An arginine on a strand gives this site its character: its positive charge sits among aliphatic and aromatic side chains, so a binder has to satisfy charge and greasy surface side by side. The target is a bacterial PilZ domain-containing protein, from a family known for members that bind the signalling molecule cyclic di-GMP. The complexes discussed here are computer models, and the binding outcomes are predictions drawn from them, not measurements.

The target sequence is: MGEEKRQFPRVEVTWPVTMLTAQGPIEGEVNNISLGGAFVHCKEQPESNETFRMIIKVPHSRQFLRASARVARSNIYNPEGADEPRGIGVRFVEISDDDRQYIREVVAEQQ

The binder is a nanobody, and it begins as: EVQLVESGGGLVQAGGSLRLSCVASGISFKNWLLAWYRQPPGNERDWVATIFGDEELYADSVKGRFTVSRDNAKNTLYLQMNSLEPEDTATYYCWDLFLMIWGQGTLVTVSS

Residues are numbered sequentially along each chain shown. The arginine in question is the target's Arg53. It has a second arginine, Arg66, for company, with Ile55, Lys57 and Phe64 also on the strands, and a loop running from Thr21 to Gly24. In the starting model, the binder's Glu55, in CDR2, forms a salt bridge with Arg53. Nearby, the binder's Phe52 lies against Ile55 and Arg66, and its Leu57 against Leu20. Leu33 in CDR1 covers Thr18 and Ile55, framework Trp47 covers Gly24 and Pro25, and in CDR3 Trp95 meets Glu27 while Phe98 meets Lys57.

If the binder takes on Asn31 to Tyr in CDR1 and Phe52 to Tyr in CDR2, its engagement with the target will likely be severely impaired. The old Asn31 only grazes the target's Phe64, while Phe52 has solid contact with Ile55 and Arg66. For the two tyrosines, the model offers no dependable placement, so the new contacts cannot be read. One possibility is that tyrosine's polar hydroxyl is a poor match for aliphatic Ile55, but the two replacements are not separated. The starting design remains the current lead.

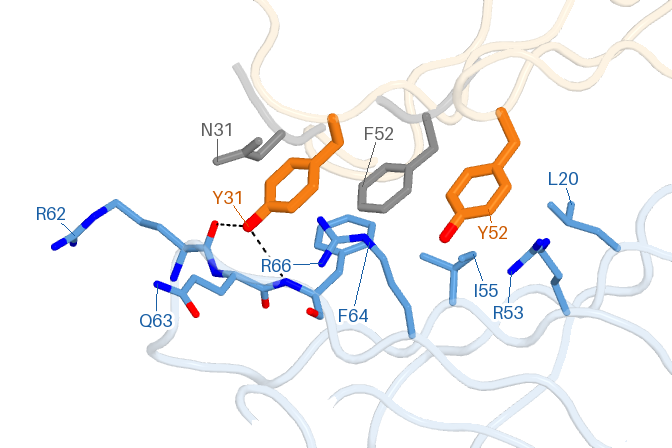
Binder replacements Phe52 to Tyr and Asn31 to Tyr, old side chains in gray and new ones in orange, with target residues Leu20, Arg53, Ile55, Arg62, Gln63, Phe64 and Arg66 in blue. Throughout, dashed lines are the polar contacts of just the one model drawn; some don't hold up in repeat predictions, and the text doesn't count them.

Checked in silico, Gly53 to Leu in CDR2 with Met100 to Lys in CDR3 looks like a clear binder upgrade. Neither old residue has a steady contact with the target. Leu53 now makes slight contact with Arg66, and Lys100 forms a salt bridge with Glu27. The new pairing of opposite charges probably helps, though the share owed to each replacement is unknown. This variant becomes the current lead.

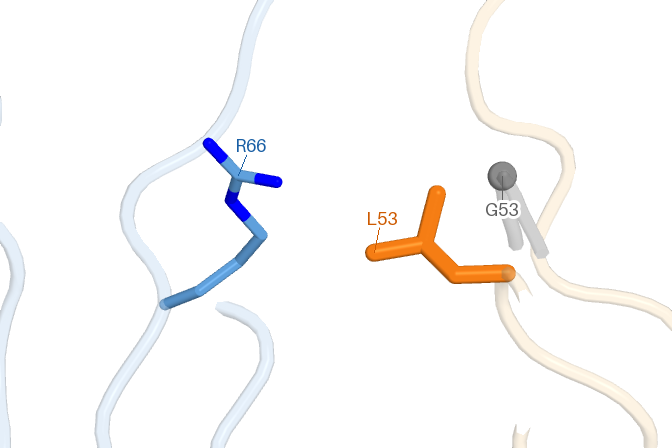
Binder replacement Gly53 to Leu, shown with target residue Arg66.

In the Trp32 to Ser variant, the bond with the target is predicted to be clearly stronger than in the current lead. Position 32, in CDR1, has no steady contact with the target before or after, so any benefit must be indirect. Elsewhere, the binder's Asp54 gains a salt bridge with Arg66, while its Leu97 gives up Thr18. The added charge pairing is a plausible reason, but the contacts do not show how a change at position 32 brings it about. Ser32 is carried forward.

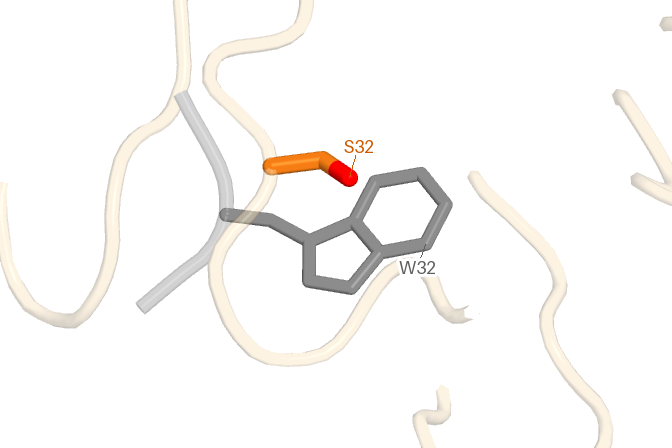
Binder replacement Trp32 to Ser, with no target residue close enough to be drawn.

Glu55 to Leu with Lys100 to Val is likely, relative to the current lead, neutral for binding the target. In the lead, Glu55 bridges both Arg53 and Arg66, and Lys100 bridges Glu27. Leu55 keeps only nonpolar contact with Arg53, and Val100 has no steady contact at all. It is surprising that losing this much charge pairing costs so little, and the contacts alone do not explain it. The lead stays as it was, with Glu55 and Lys100.

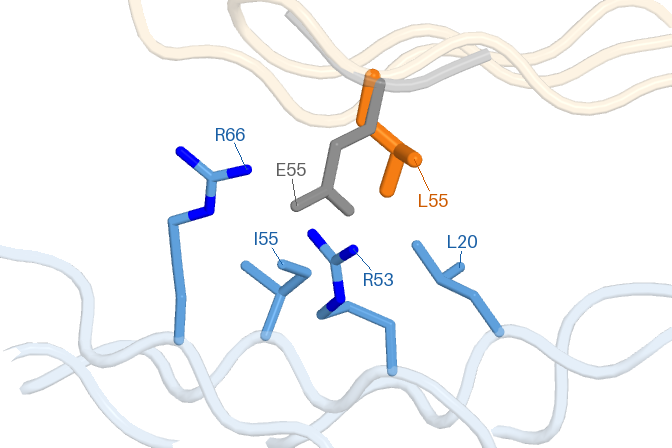
Binder replacement Glu55 to Leu, shown with target residues Leu20, Arg53, Ile55 and Arg66.

With Leu33 to Trp in CDR1 and Glu55 to Ile in CDR2, the overall complex seems, by prediction, far more loosely bound. Leu33 had been resting on Thr18, and Glu55 had been bridging Arg53 and Arg66. Neither new side chain is placed reliably in the model. Tryptophan is much larger than leucine and may not fit in its place, but the lost acid is an equally open suspect. The lead is unchanged.

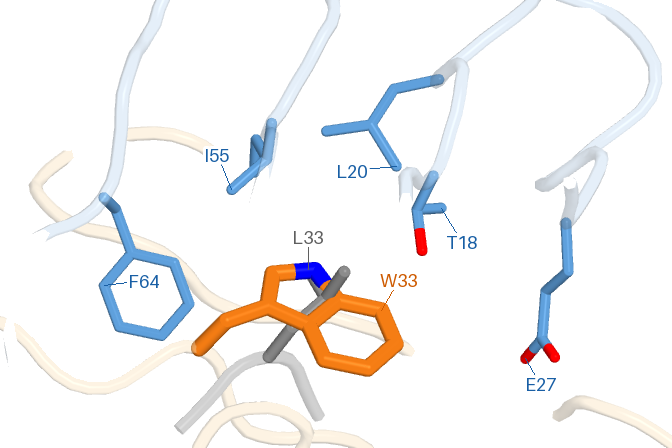
Binder replacement Leu33 to Trp, shown with target residues Thr18, Leu20, Glu27, Ile55 and Phe64.

Under Leu97 to Tyr and Phe98 to Asp, both in CDR3, predicted binding to the target is much worse. Tyr97 keeps the old contacts with Pro25 and Glu27 and adds Thr18. Phe98 had covered Pro16, Val17, Ile55, Lys57 and Phe64; Asp98 trades all of that for salt bridges with Lys57 and Arg62. Framework Trp47 also loses its contact with Gln23. With contacts both gained and lost, the model does not settle the cause, nor which replacement matters more. Leu97 and Phe98 stay in the lead.

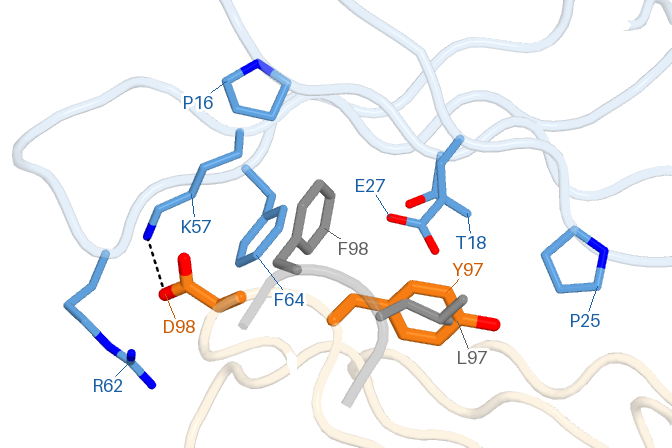
Binder replacements Phe98 to Asp and Leu97 to Tyr, shown with target residues Pro16, Thr18, Pro25, Glu27, Lys57, Arg62 and Phe64.

If the binder takes on Glu55 to Asp and Glu56 to Ile, neighbors in CDR2, its engagement with the target will likely be clearly enhanced. Asp55 keeps the salt bridges with Arg53 and Arg66 and also lies closely against Arg53. Position 56 has no steady contact with either residue, while the binder's Leu57 gains Thr21. The shorter acid may simply suit the two arginines better, though the part played by Ile56 is not isolated. Both replacements enter the current lead.

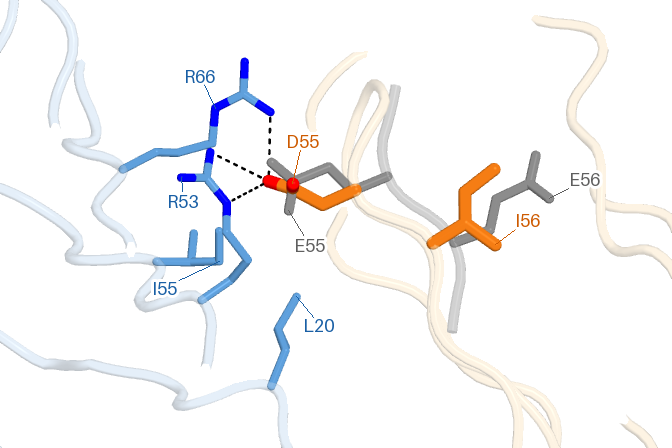
Binder replacements Glu55 to Asp and Glu56 to Ile, shown with target residues Leu20, Arg53, Ile55 and Arg66.

Checked in silico, Asp55 to Tyr with Lys100 to Glu looks like a severe binder downgrade. Tyr55 still covers Arg53 but can no longer bridge either arginine, and the Asp54 bridge to Arg66 goes too. Leu53 also leaves Arg66, while Leu33 gains Leu20. In CDR3, Glu100 sets a negative charge close to the target's own Glu27, where Lys100 had been an attractive partner. Lost attraction and new repulsion probably both count, but they cannot be weighed separately. The lead keeps Asp55 and Lys100.

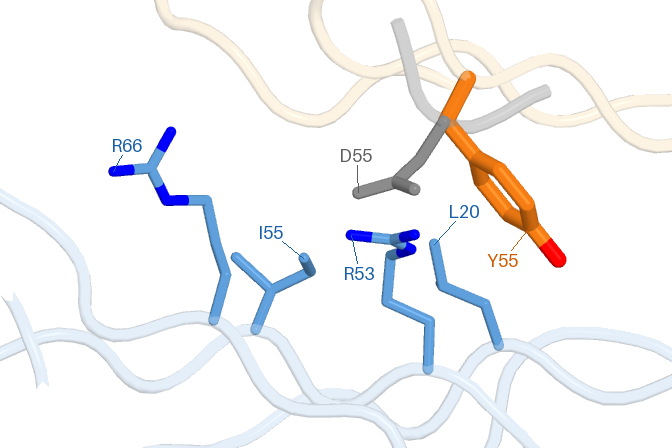
Binder replacement Asp55 to Tyr, shown with target residues Leu20, Arg53, Ile55 and Arg66.

In the Leu57 to Met variant, the bond with the target is predicted to be about as strong as in the current lead. Leu57, at the far end of CDR2, touches Leu20 and Thr21; Met57 holds on to Thr21 but lets go of Leu20. Both side chains are nonpolar and similar in size, which may be why little changes. Leu57 remains in the lead.

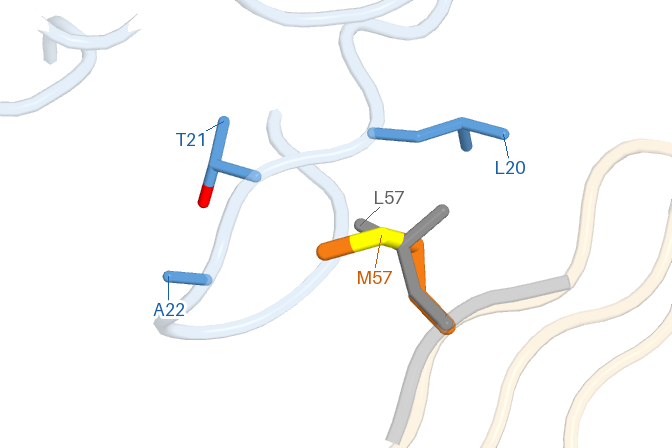
Binder replacement Leu57 to Met, shown with target residues Leu20, Thr21 and Ala22.

Asp55 to Phe is likely, relative to the current lead, detrimental to binding the target. Here the replacement stands alone. Phe55 lies on Leu20 and Arg53, and the binder's Leu33 and Thr50 both gain Leu20. Against this, the bridges from Asp55 to Arg53 and Arg66 are gone, and so is the one from Asp54 to Arg66. Extra nonpolar contact apparently does not make up for losing both acids' pairing with the arginines. Asp55 stays.

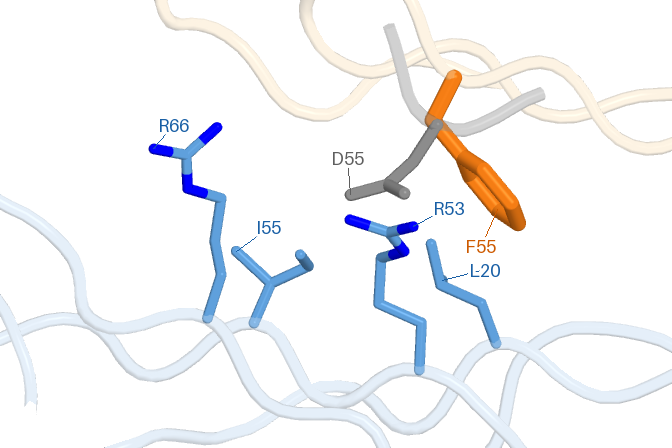
Binder replacement Asp55 to Phe, shown with target residues Leu20, Arg53, Ile55 and Arg66.

With Asp54 to Arg in CDR2 and Phe98 to Trp in CDR3, the overall complex seems, by prediction, more loosely bound. Asp54 had bridged Arg66, whereas Arg54 finds no steady contact. Trp98 keeps Ile55 and Lys57 and adds Phe64. A positive charge is a poor replacement for an acid that faced an arginine, which may explain the loss, although the tryptophan's effect is not isolated. The lead stands.

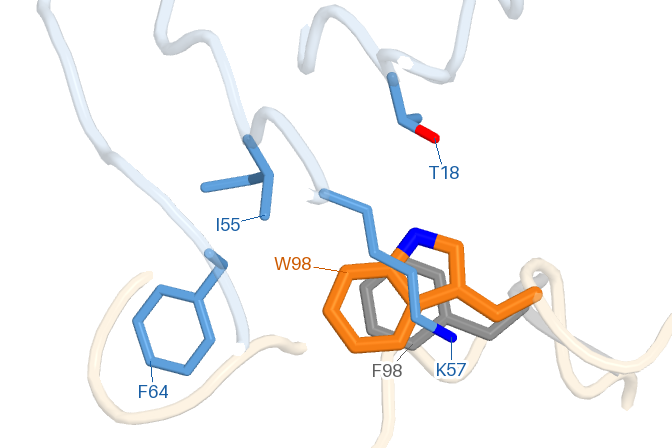
Binder replacement Phe98 to Trp, shown with target residues Thr18, Ile55, Lys57 and Phe64.

Under Leu99 to Asn, in CDR3, predicted binding to the target is essentially unaffected. Neither the leucine nor the asparagine has a steady contact with the target. Swapping a nonpolar side chain for a polar one therefore probably matters little here. Leu99 remains in the lead.

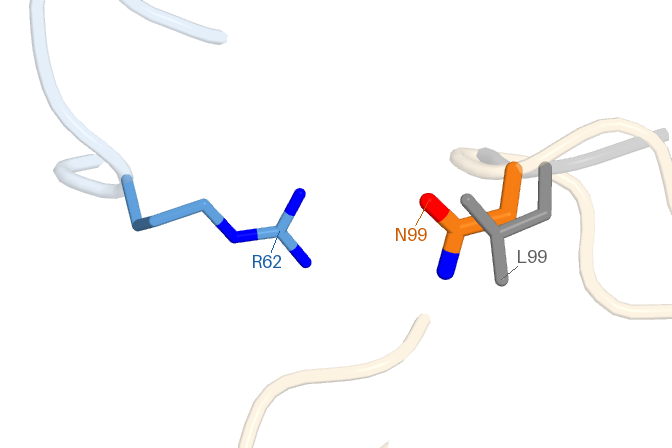
Binder replacement Leu99 to Asn, shown with target residue Arg62.

If the binder takes on Phe52 to Leu in CDR2 and Leu97 to Ile in CDR3, its engagement with the target will likely be impaired. Phe52 covers Ile55, Phe64 and Arg66; Leu52 keeps the first two and loses Arg66. Ile97 meets Thr18 and Glu27 as well as the Pro25 that Leu97 already touched. Leu33 also gains Ile55, Thr50 gains Leu20, and Phe98 gains Pro16. Losing the larger, aromatic side chain beside Arg66 may outweigh these gains, but the pair is not separated. The lead keeps Phe52 and Leu97.

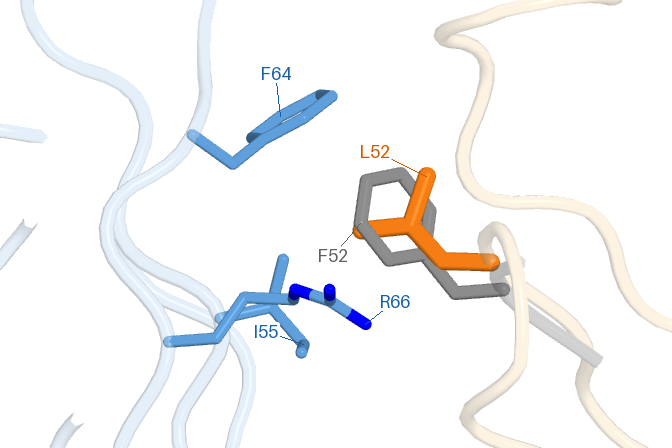
Binder replacement Phe52 to Leu, shown with target residues Ile55, Phe64 and Arg66.

Checked in silico, Leu33 to Arg with Asp55 to Ser looks like a severe binder downgrade. Leu33 had covered Thr18, and Asp55 had served both Arg53 and Arg66. The model places neither new residue dependably. Serine has no charge to offer the arginines, and Arg33 adds positive charge to a site already rich in it, so either could plausibly contribute. The lead does not move.

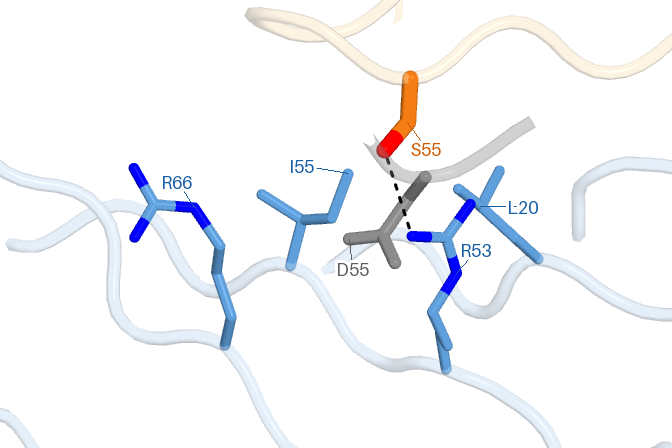
Binder replacement Asp55 to Ser, shown with target residues Leu20, Arg53, Ile55 and Arg66.

In the Leu53 to Val and Leu57 to Ile variant, the bond with the target is predicted to be about as strong as in the current lead. Val53 keeps Arg66 but loses Phe64, and Ile57 retains both Leu20 and Thr21. All four side chains are aliphatic, so the character of this edge of CDR2 is largely preserved, a likely reason for the small effect. Both leucines remain in the lead.

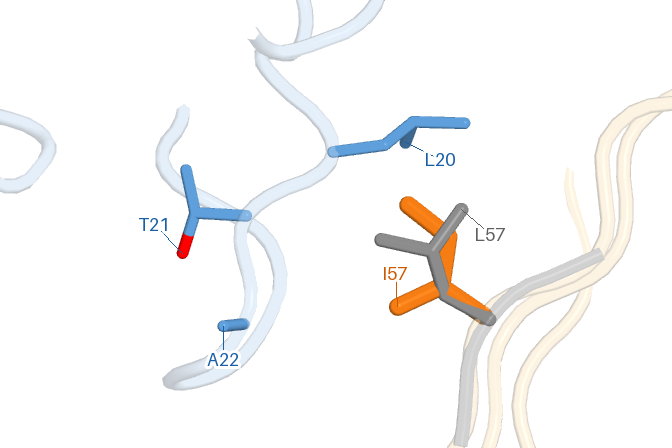
Binder replacement Leu57 to Ile, shown with target residues Leu20, Thr21 and Ala22.

Leu97 to Ala is likely, relative to the current lead, neutral for binding the target. The leucine rests on Pro25; the much smaller alanine gives that up for slight contact with Thr18 and Glu27. Meanwhile the binder's Leu33 gains Leu20 and Ile55, which may offset the loss. Leu97 is retained.

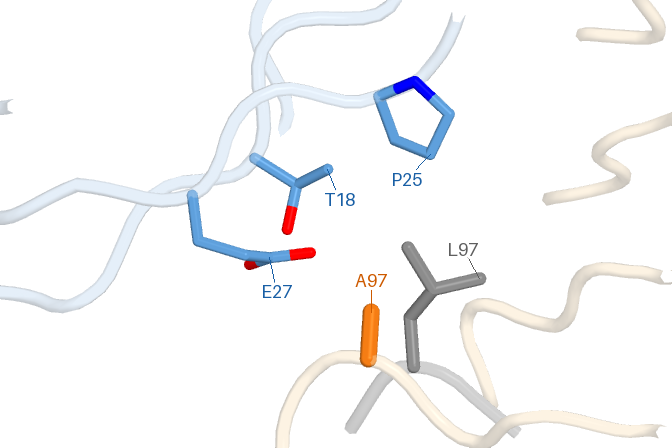
Binder replacement Leu97 to Ala, shown with target residues Thr18, Pro25 and Glu27.

With Phe98 to Glu, the overall complex seems, by prediction, just as tightly bound. Phe98 covers Ile55 and Lys57. Glu98 loses Ile55, stays against Lys57 and adds a salt bridge to it. Exchanging nonpolar contact for a pairing of opposite charges seems to come out about even. Phe98 stays in the lead.

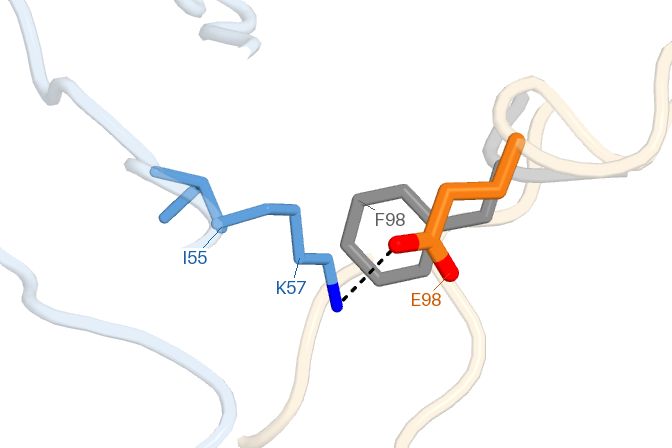
Binder replacement Phe98 to Glu, shown with target residues Ile55 and Lys57.

Under Leu33 to Trp and Leu53 to Ile, predicted binding to the target is much worse. Trp33 is placed this time, and it touches Val17, Thr18 and Ile55 where Leu33 touched only Thr18. Ile53 keeps Phe64 but loses Arg66, and Asp55 no longer lies against Arg53, though Thr50 gains Leu20 and Leu97 gains Thr18. The bulk of tryptophan may disturb its surroundings more than its added contacts repay, but the pair leaves that unproven. The lead is unchanged.

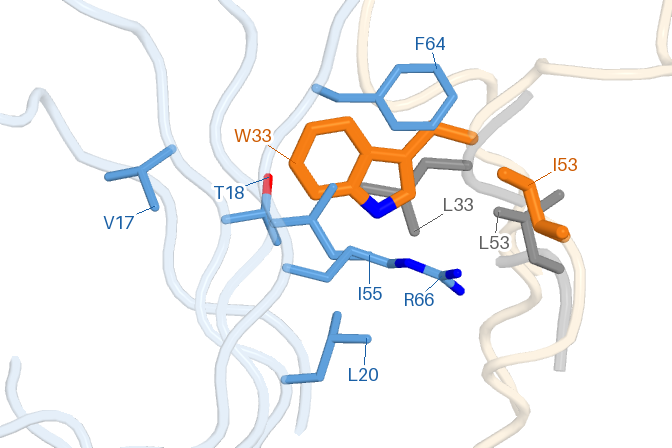
Binder replacements Leu33 to Trp and Leu53 to Ile, shown with target residues Val17, Thr18, Leu20, Ile55, Phe64 and Arg66.

The best design overall is thus the lead that gained Asp55 and Ile56, and it also carries Ser32, Leu53 and Lys100. It is predicted to bind far better than the starting design. Its sequence is: EVQLVESGGGLVQAGGSLRLSCVASGISFKNSLLAWYRQPPGNERDWVATIFLDDILYADSVKGRFTVSRDNAKNTLYLQMNSLEPEDTATYYCWDLFLKIWGQGTLVTVSS

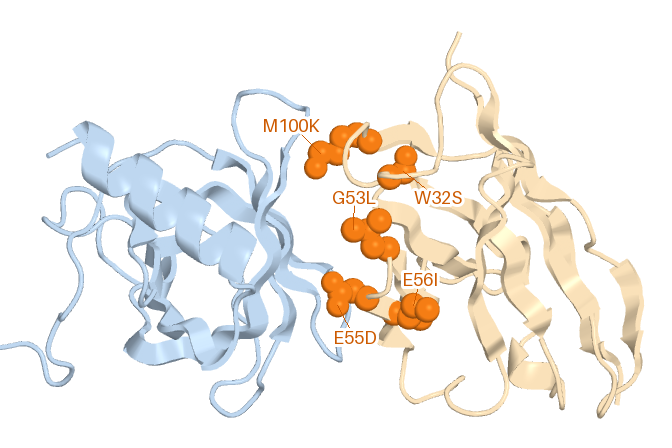
The whole final complex, target in pale blue and binder in pale orange, with the side chains that differ from the start as orange spheres.

What the predictions favor, above all, is acid facing the target's two arginines. Asp55 serves Arg53 and Arg66, and Asp54 serves Arg66. An aromatic at 55 is the clearest thing to avoid, since phenylalanine does harm there on its own. The demand for charge is not absolute: leucine at 55 is tolerated in the earlier, Glu55 background, alongside Val100. Arginine at 54 coincides with a loss, but only in company with another replacement.

Around the acids, the site favors nonpolar side chains. Phe52 covers Ile55, Phe64 and Arg66, and both variants that replace it fare worse, though never with that change alone. Leu33, against Thr18, looks equally worth keeping: tryptophan or arginine there always comes with a large predicted loss, again always in a pair. Positions 53 and 57 want a medium-sized aliphatic or similar side chain and are more forgiving, with valine at 53 and methionine or isoleucine at 57 costing little. Trp47 covers the loop from Ala22 to Pro25 and is untested, so it is best left alone.

In CDR3, a positive residue at 100 suits Glu27. Valine is tolerated there in its one pairing, but a glutamate, which brings like charges together, is best avoided. Positions 97, 98 and 99 have more freedom, as alanine, glutamate and asparagine respectively each leave the prediction about level; even so, the pairing of Tyr97 with Asp98 is a poor one. Finally, Ser32 is a reminder that a residue without direct contact can still matter: that single replacement brings a clear predicted gain.